# Editing a nanobody against a rhodanese domain

A phenylalanine set in a helix is the most distinctive residue of this site, which also takes in a short strand, several loops and a scattering of acidic side chains. The target is a rhodanese domain-containing protein from Erysipelotrichaceae, and the binder is a nanobody (VHH). Every structure and outcome here is a computed prediction, with no assay behind it.

Target sequence: MLDEQPLIIDVRQPDEFAHGHIPGAINVPLTDIVELTLEDEAILVCQTGRQSFAAKLILDDKGFRTKRMVNGMLQWEGPLE

Starting nanobody: QVQLVESGGGSVQAGGSLRLSCVASGDTFSIYSMGWFRQAPGKEREGVAALVTSRRVKYYADSVKGRFTVSLDNAKNTVYLQMNSLKPEDTALYYCAASLSRGIISIREEYFDYWGQGTQVTVSA

Modelled complex:
Amino acid sequence: MLDEQPLIIDVRQPDEFAHGHIPGAINVPLTDIVELTLEDEAILVCQTGRQSFAAKLILDDKGFRTKRMVNGMLQWEGPLE
Amino acid sequence: QVQLVESGGGSVQAGGSLRLSCVASGDTFSIYSMGWFRQAPGKEREGVAALVTSRRVKYYADSVKGRFTVSLDNAKNTVYLQMNSLKPEDTALYYCAASLSRGIISIREEYFDYWGQGTQVTVSA
């Protein structure tokens, strides 16, 4: 049985990430997204959804598989790290 | 305490390949990500590639995409940089670096806590 934890990329700034993020998320600020390479599908998250939309456009153009958390951290009801 | 030792540098003609290695020792369980940086004469040190040791997430500078591949052998605590299609502008001192900053992957050197001494790569036209 293979349990594949979702890869969550938080595109907010590092200080926003440090104040609370989804457990296991990896911080790659939007300004650095152009240089990111993904081997698996990733879920993109930001505060409201705008930055993750921009990140998705960039990553999709490179041929990577991404999804978005549409309302971002504003709608996150789970625990924080 | 983490120690990093690079090897595999050398001279090669344009179009050639080299494989750099970086062996980590000490408190390697604390390492979150590892990366490669380079510094050409008269230039600032720049990030080349990085990976998260526990996930399949990698980061490449735009100038090396499609030519360089970063990889990790956890059993040997060794990160590699495979450099193909080398160009004279790739000539630099290449450093391995390790970051303990959980949750962050970057090629910005401010996030890296431990550094090797560097291995020279020279690419002639």

Numbering runs sequentially along each chain, without an antibody scheme. Each round edits the parent sequence, meaning the best design so far.

## Round 1: V57G/S101T/I105L

For the V57G/S101T/I105L variant, predicted affinity falls relative to the parent sequence. CDR2 loses a side chain and gains flexibility, while CDR3 takes two conservative swaps. Neither design can be placed reliably on the target, so contacts offer no explanation, and the starting sequence stays.

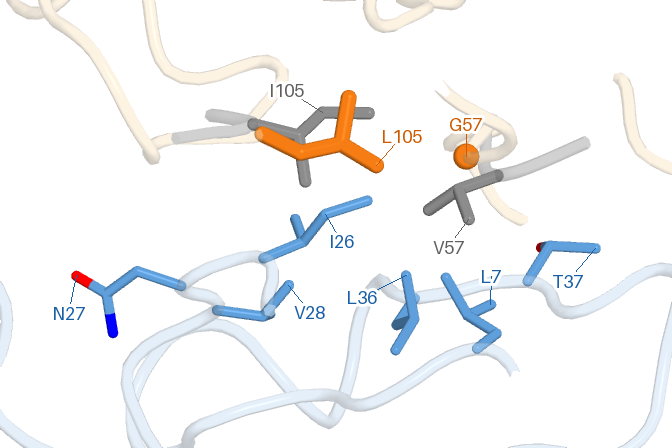
I105L and V57G near target L7, I26, V28 and L36, with old side chains gray, new ones orange and target residues blue. The close-ups each come from a single predicted structure, whose polar contacts are dashed; a bond that most other predictions lack is treated as absent in the text.

## Round 2: R55L/Y59N

Put simply, R55L/Y59N is predicted to make this binder stick less tightly. CDR2 gives up a positive charge and an aromatic ring. The binding geometry remains uncertain, so neither loss can be blamed, and both edits are dropped.

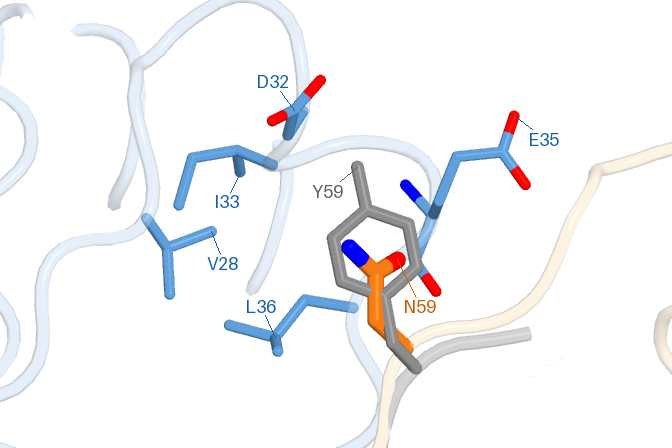
Y59N with target V28, D32, E35 and L36.

## Round 3: Y32F/K58Y

Think of Y32F/K58Y as an upgrade to predicted binding. A credible pose now appears. In CDR1, F32 rests against the target's I26, a greasy neighbor that suits a ring without a hydroxyl. In CDR2, Y58 lies along target T37 and E39 and makes a main-chain hydrogen bond with T37, in the target's strand. The edits share the credit, and both enter the parent sequence.

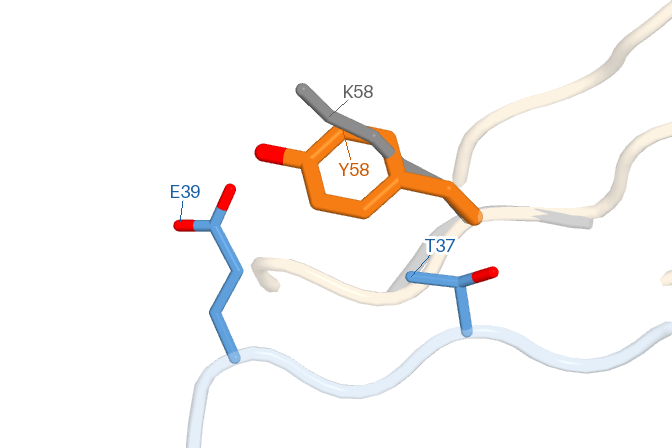
K58Y with target T37 and E39.

## Round 4: V52R/R102E/G103A

The likely effect of V52R/R102E/G103A is that binding gets weaker. In the parent sequence, CDR2's V52 touches target I26, while in CDR3, R102 grazes F17 and G103 pairs its backbone with N27. The variant has no dependable pose and is discarded. Putting a long, charged arginine beside I26 is a plausible cause, though it is not isolated.

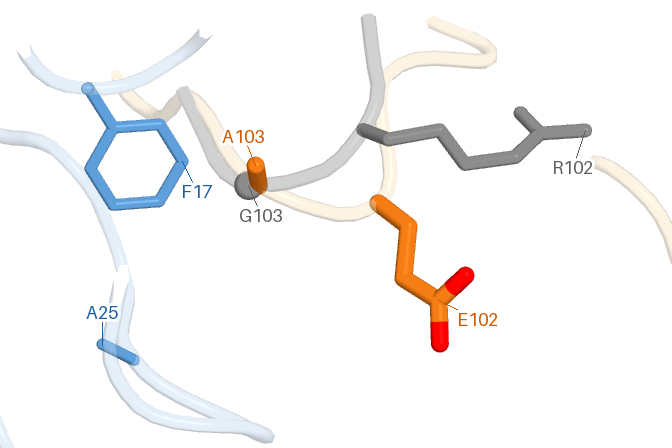
G103A and R102E with target F17 and A25.

## Round 5: Y59H

It is through Y59H that the binder is modified, and its predicted affinity rises sharply. CDR2's tyrosine touches target D32 and E35 and hydrogen-bonds to the D32 backbone. Histidine instead nestles among V28, E35 and L36. Nearby, binder Y58 gains a hydrogen bond to target E39 and binder I107 reaches E35, although CDR3 loses some contact with N27. The smaller ring may let CDR2 seat better along the strand. H59 is carried forward.

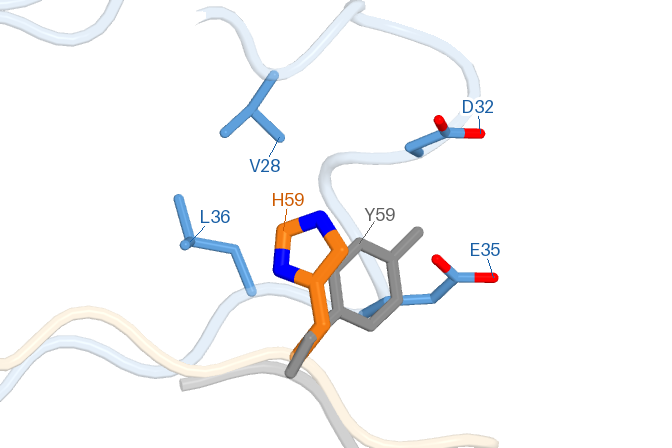
Y59H with target V28, D32, E35 and L36.

## Round 6: I105T/I107K

For the I105T/I107K variant, predicted affinity stays about level. In CDR3, position 105 trades hydrophobic contact with target I26 for a faint touch on D32. Position 107, previously just leaning on E35, now forms salt bridges with D32 and E35 and a hydrogen bond to the T31 backbone. The polar gains may merely offset the lost packing. The parent sequence stands.

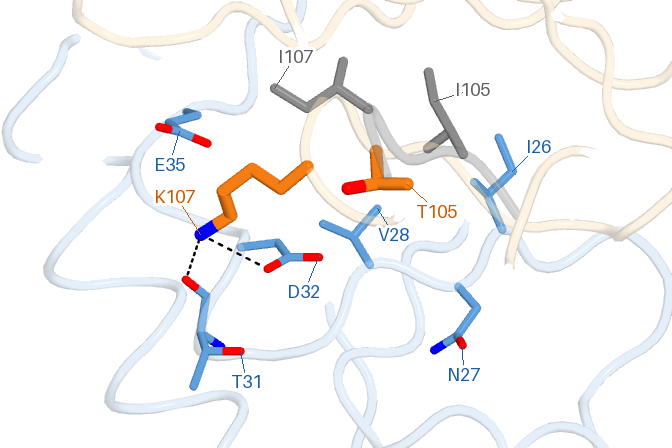
I107K and I105T with target I26, T31, D32 and E35.

## Round 7: Y111G

Put simply, Y111G is predicted to make this binder stick much less tightly. This CDR3 tyrosine only brushes target P14, and glycine makes no lasting contact. So small a loss hardly explains the drop. Perhaps the ring supports the loop's shape, which a flexible glycine cannot do. Y111 stays.

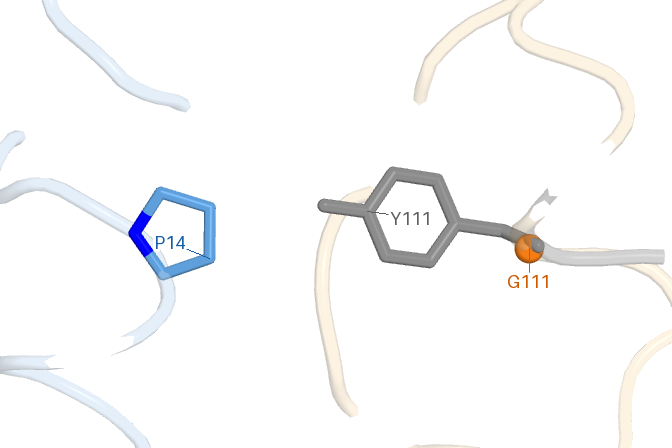
Y111G with target P14.

## Round 8: R55K/I105V/Y111M

Think of R55K/I105V/Y111M as a downgrade to predicted binding. Binder K55 keeps arginine's contacts with target Q5, L7 and I26 and adds a salt bridge to D3. V105 keeps I26 and adds V28 and a backbone bond with N27, while M111 lets go of P14. These gains leave the decline unexplained, although losing Y111 again is a reasonable suspect. None of the edits is kept.

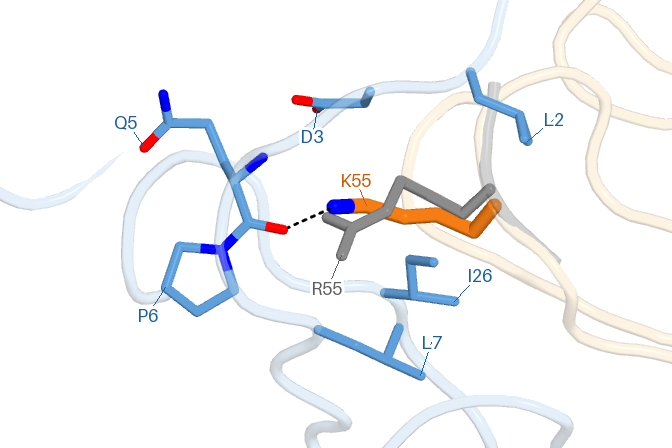
R55K with target D3, Q5, L7 and I26.

## Round 9: S33A/V57I

The likely effect of S33A/V57I is that binding gets much weaker. Position 33 in CDR1 has no stable contact either way. Binder V57 sits against target L7 and L38, and isoleucine extends this to I26 and L36. The extra methyl group might crowd a snug spot, but the contacts show no clear fault. The pair is dropped.

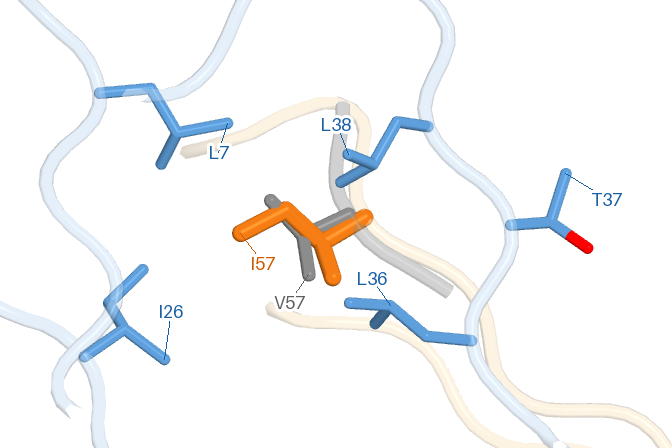
V57I with target L7, I26, L36 and L38.

## Round 10: R55E

It is through R55E that the binder is modified, and its predicted affinity falls steeply. Arginine lays its long chain across target L7 and I26 and hydrogen-bonds to the Q5 backbone. Glutamate, shorter and unable to donate that bond, only skims E39. Binder R56 takes over Q5 and L7 but abandons its salt bridge with E39. A negative charge probably suits this acidic region poorly, and R55 remains.

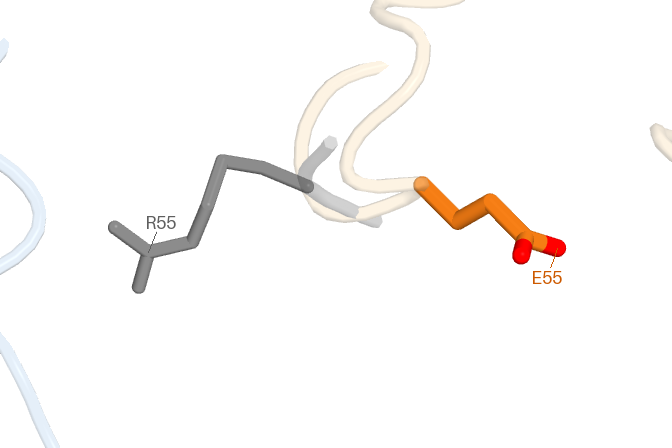
R55E, with the old binder laid onto the new pose and no target residue near enough to draw.

## Round 11: S33A/I105F/I107V

For the S33A/I105F/I107V variant, predicted affinity rises. Binder position 105 leaves target I26, laying its new ring against V28 and L36 and pairing its backbone with N27. V107 withdraws from E35, and A33 still makes no lasting contact. An aromatic ring covering a hydrophobic patch is the most appealing explanation, though no variant isolates it.

All three edits join the parent sequence. Since S33A is tolerated here, V57I becomes the likelier culprit in round 9.

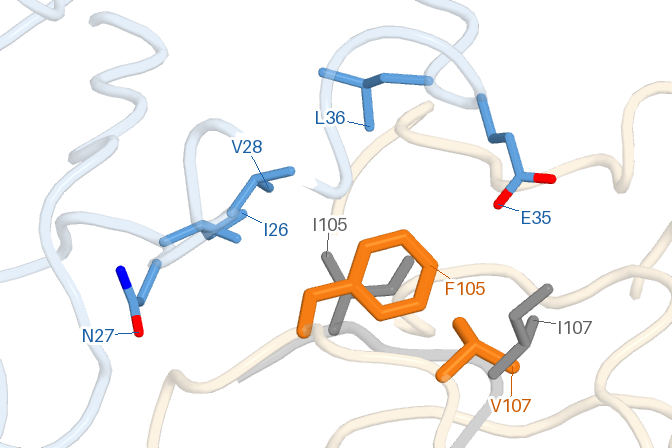
I105F and I107V with target N27, V28, E35 and L36.

## Round 12: Y58V/G103R/Y111F

Put simply, Y58V/G103R/Y111F is predicted to make this binder stick less tightly. Binder V58 keeps the backbone bond with target T37 but loses tyrosine's packing and its hydrogen bond to E39. R103 keeps N27 and adds F17, G24 and A25, while F111 still meets P14. Binder R55 also loses hold of Q5, L7 and I26. The CDR2 losses may outweigh the CDR3 gains, and the variant is set aside.

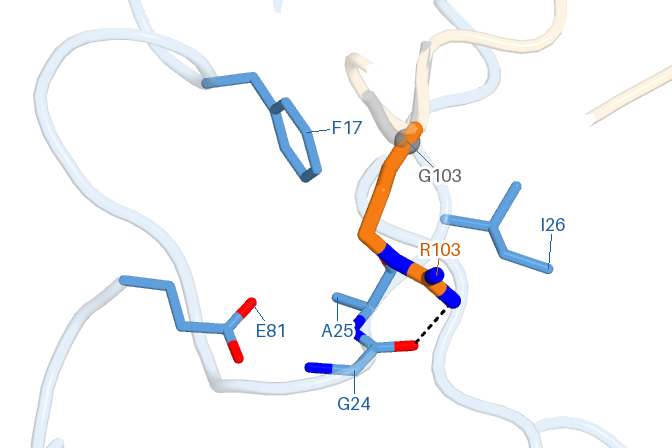
G103R with target F17, G24, A25 and I26.

## Round 13: H59T/S106W/R108N

Think of H59T/S106W/R108N as a step down in predicted binding. Binder T59 retains target E35 and adds L36. In CDR3, W106 spreads over P14, P29 and D32 but lacks serine's hydrogen bond to D32, and N108 gives up arginine's salt bridge to the same aspartate. Covering a carboxylate while removing its polar partners is probably costly. The parent sequence is unchanged.

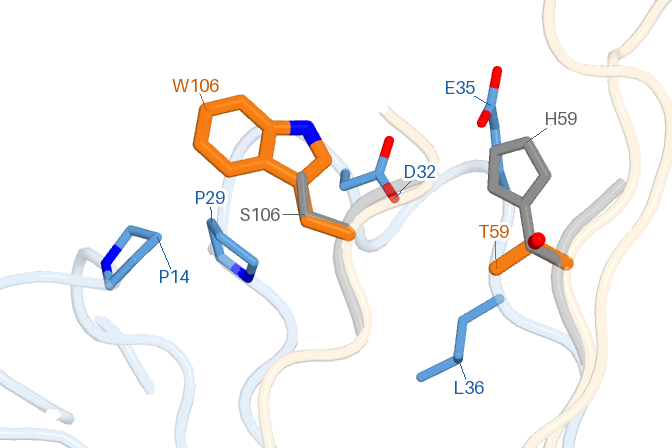
S106W and H59T with target P14, P29, D32, E35 and L36.

## Round 14: R56G/F105I

The likely effect of R56G/F105I is that binding gets far weaker. Binder G56 preserves the main-chain bond with target E39 but loses arginine's packing and its salt bridges to E39 and D40. I105 keeps N27 and V28, exchanging L36 for I26. Undoing part of round 11 may contribute, as may stripping the acidic loop of its counter-charge. Neither edit survives.

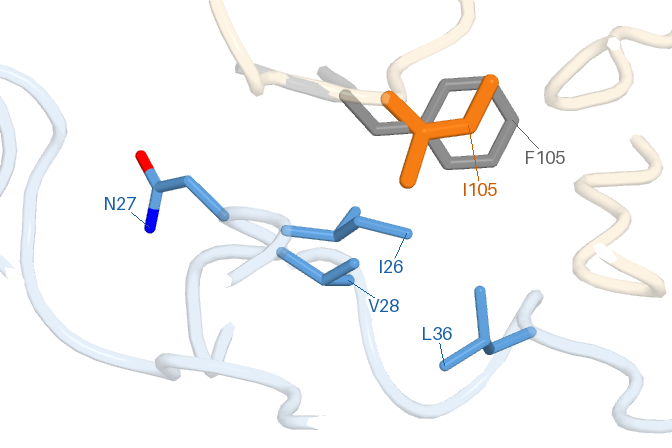
F105I with target I26, N27, V28 and L36.

## Round 15: I104L

It is through I104L that the binder is modified, and its predicted affinity holds roughly steady. CDR3's isoleucine touches target P14 and F17. Leucine keeps P14 and swaps F17 for N27 and P29, while binder Y111 slips off P14. This patch seems to accept either shape of hydrophobic side chain. With nothing gained, I104 stays.

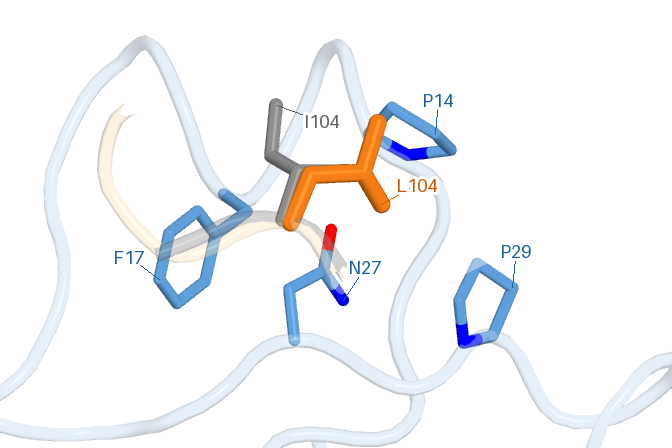
I104L with target P14, F17, N27 and P29.

## Round 16: Y58K/F105L

For the Y58K/F105L variant, predicted affinity falls a long way. Binder K58 forms a salt bridge with target E39 and keeps the T37 backbone bond, but no longer lies against T37. L105 holds N27 yet loses V28 and L36, and binder R55 is displaced as in round 12. The new charge pair apparently cannot make up for losing both rings, which the parent sequence retains.

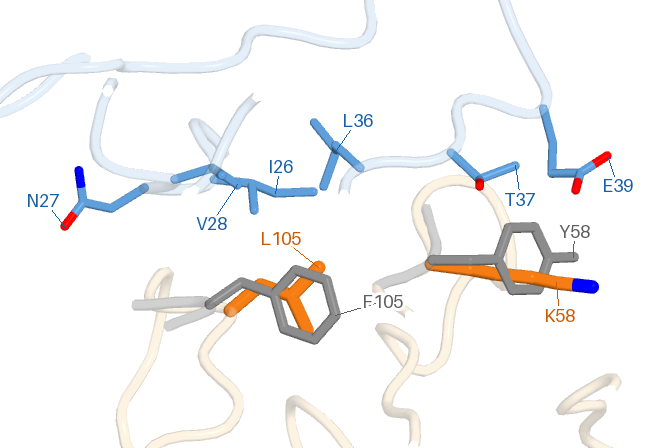
Y58K and F105L with target V28, L36, T37 and E39.

## Round 17: F32T/I104T/R108Q

Put simply, F32T/I104T/R108Q is predicted to loosen the binder's grip. Binder T32 no longer reaches target I26. T104 leaves P14 and F17 for P29 and a hydrogen bond with N27, and Q108 reduces the D32 salt bridge to a glancing touch. Any of these losses could matter, and all three edits are dropped.

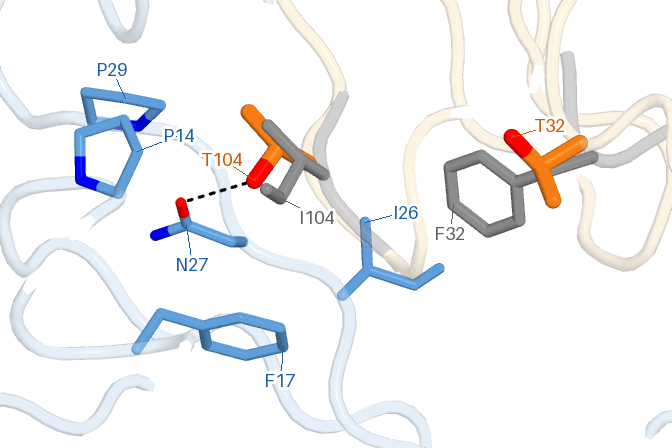
I104T and F32T with target P14, F17, I26, N27 and P29.

## Round 18: S101T/I104L

Think of S101T/I104L as a roughly neutral edit for predicted binding. Binder position 101 has no persistent contact as serine or threonine, and L104 again keeps target P14 while trading F17 for N27. Read alongside round 15, this suggests S101T matters little. The parent sequence stands.

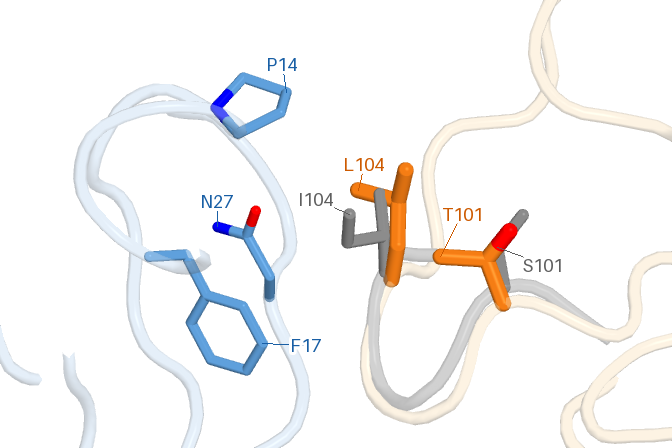
I104L and S101T with target P14, F17 and N27.

## The overall best design

The best design comes from round 11 and carries Y32F/S33A/K58Y/Y59H/I105F/I107V. It is predicted to bind far better than the start, with a confidently modelled interface.

Final nanobody: QVQLVESGGGSVQAGGSLRLSCVASGDTFSIFAMGWFRQAPGKEREGVAALVTSRRVYHYADSVKGRFTVSLDNAKNTVYLQMNSLKPEDTALYYCAASLSRGIFSVREEYFDYWGQGTQVTVSA

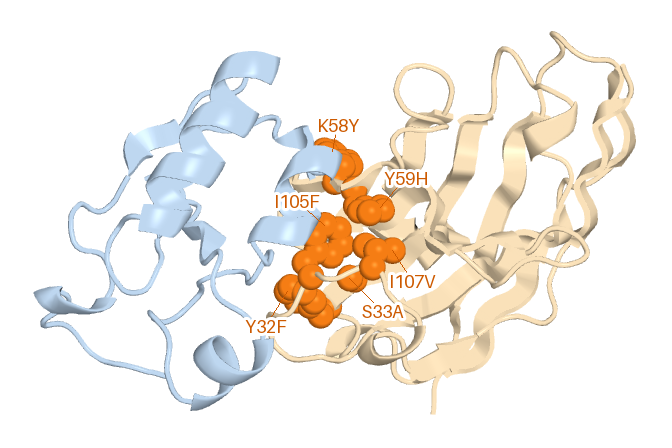
The whole final complex, with the target pale blue, the binder pale orange and side chains that differ from the start as orange spheres.

## What this target wants

The predictions favor a binder that pairs its backbone with the target's: R56, Y58 and framework Y60 with target E39, T37 and E35, and G103 and F105 with N27.

In CDR2, they favor arginine at 55 and 56, facing the target's Q5 backbone and the acidic E39 and D40. Position 57 suits a compact valine among the target's leucines, 58 a tyrosine along T37 and E39, and 59 a histidine beside E35.

Elsewhere, the favored binder has F32 and V52 against target I26, isoleucine or leucine at 104 against P14, and F105 over V28 and L36. Its S106 and R108 give target D32 polar partners, and Y111 is worth keeping despite its light contact.

The clearest things to avoid are glutamate at 55 and glycine at 111, each predicted to be very costly alone. Extra bulk at 57, losing R56 or the rings at 58 and 105, and leaving target D32 unpaired also look unfavorable, though that evidence comes from combined edits.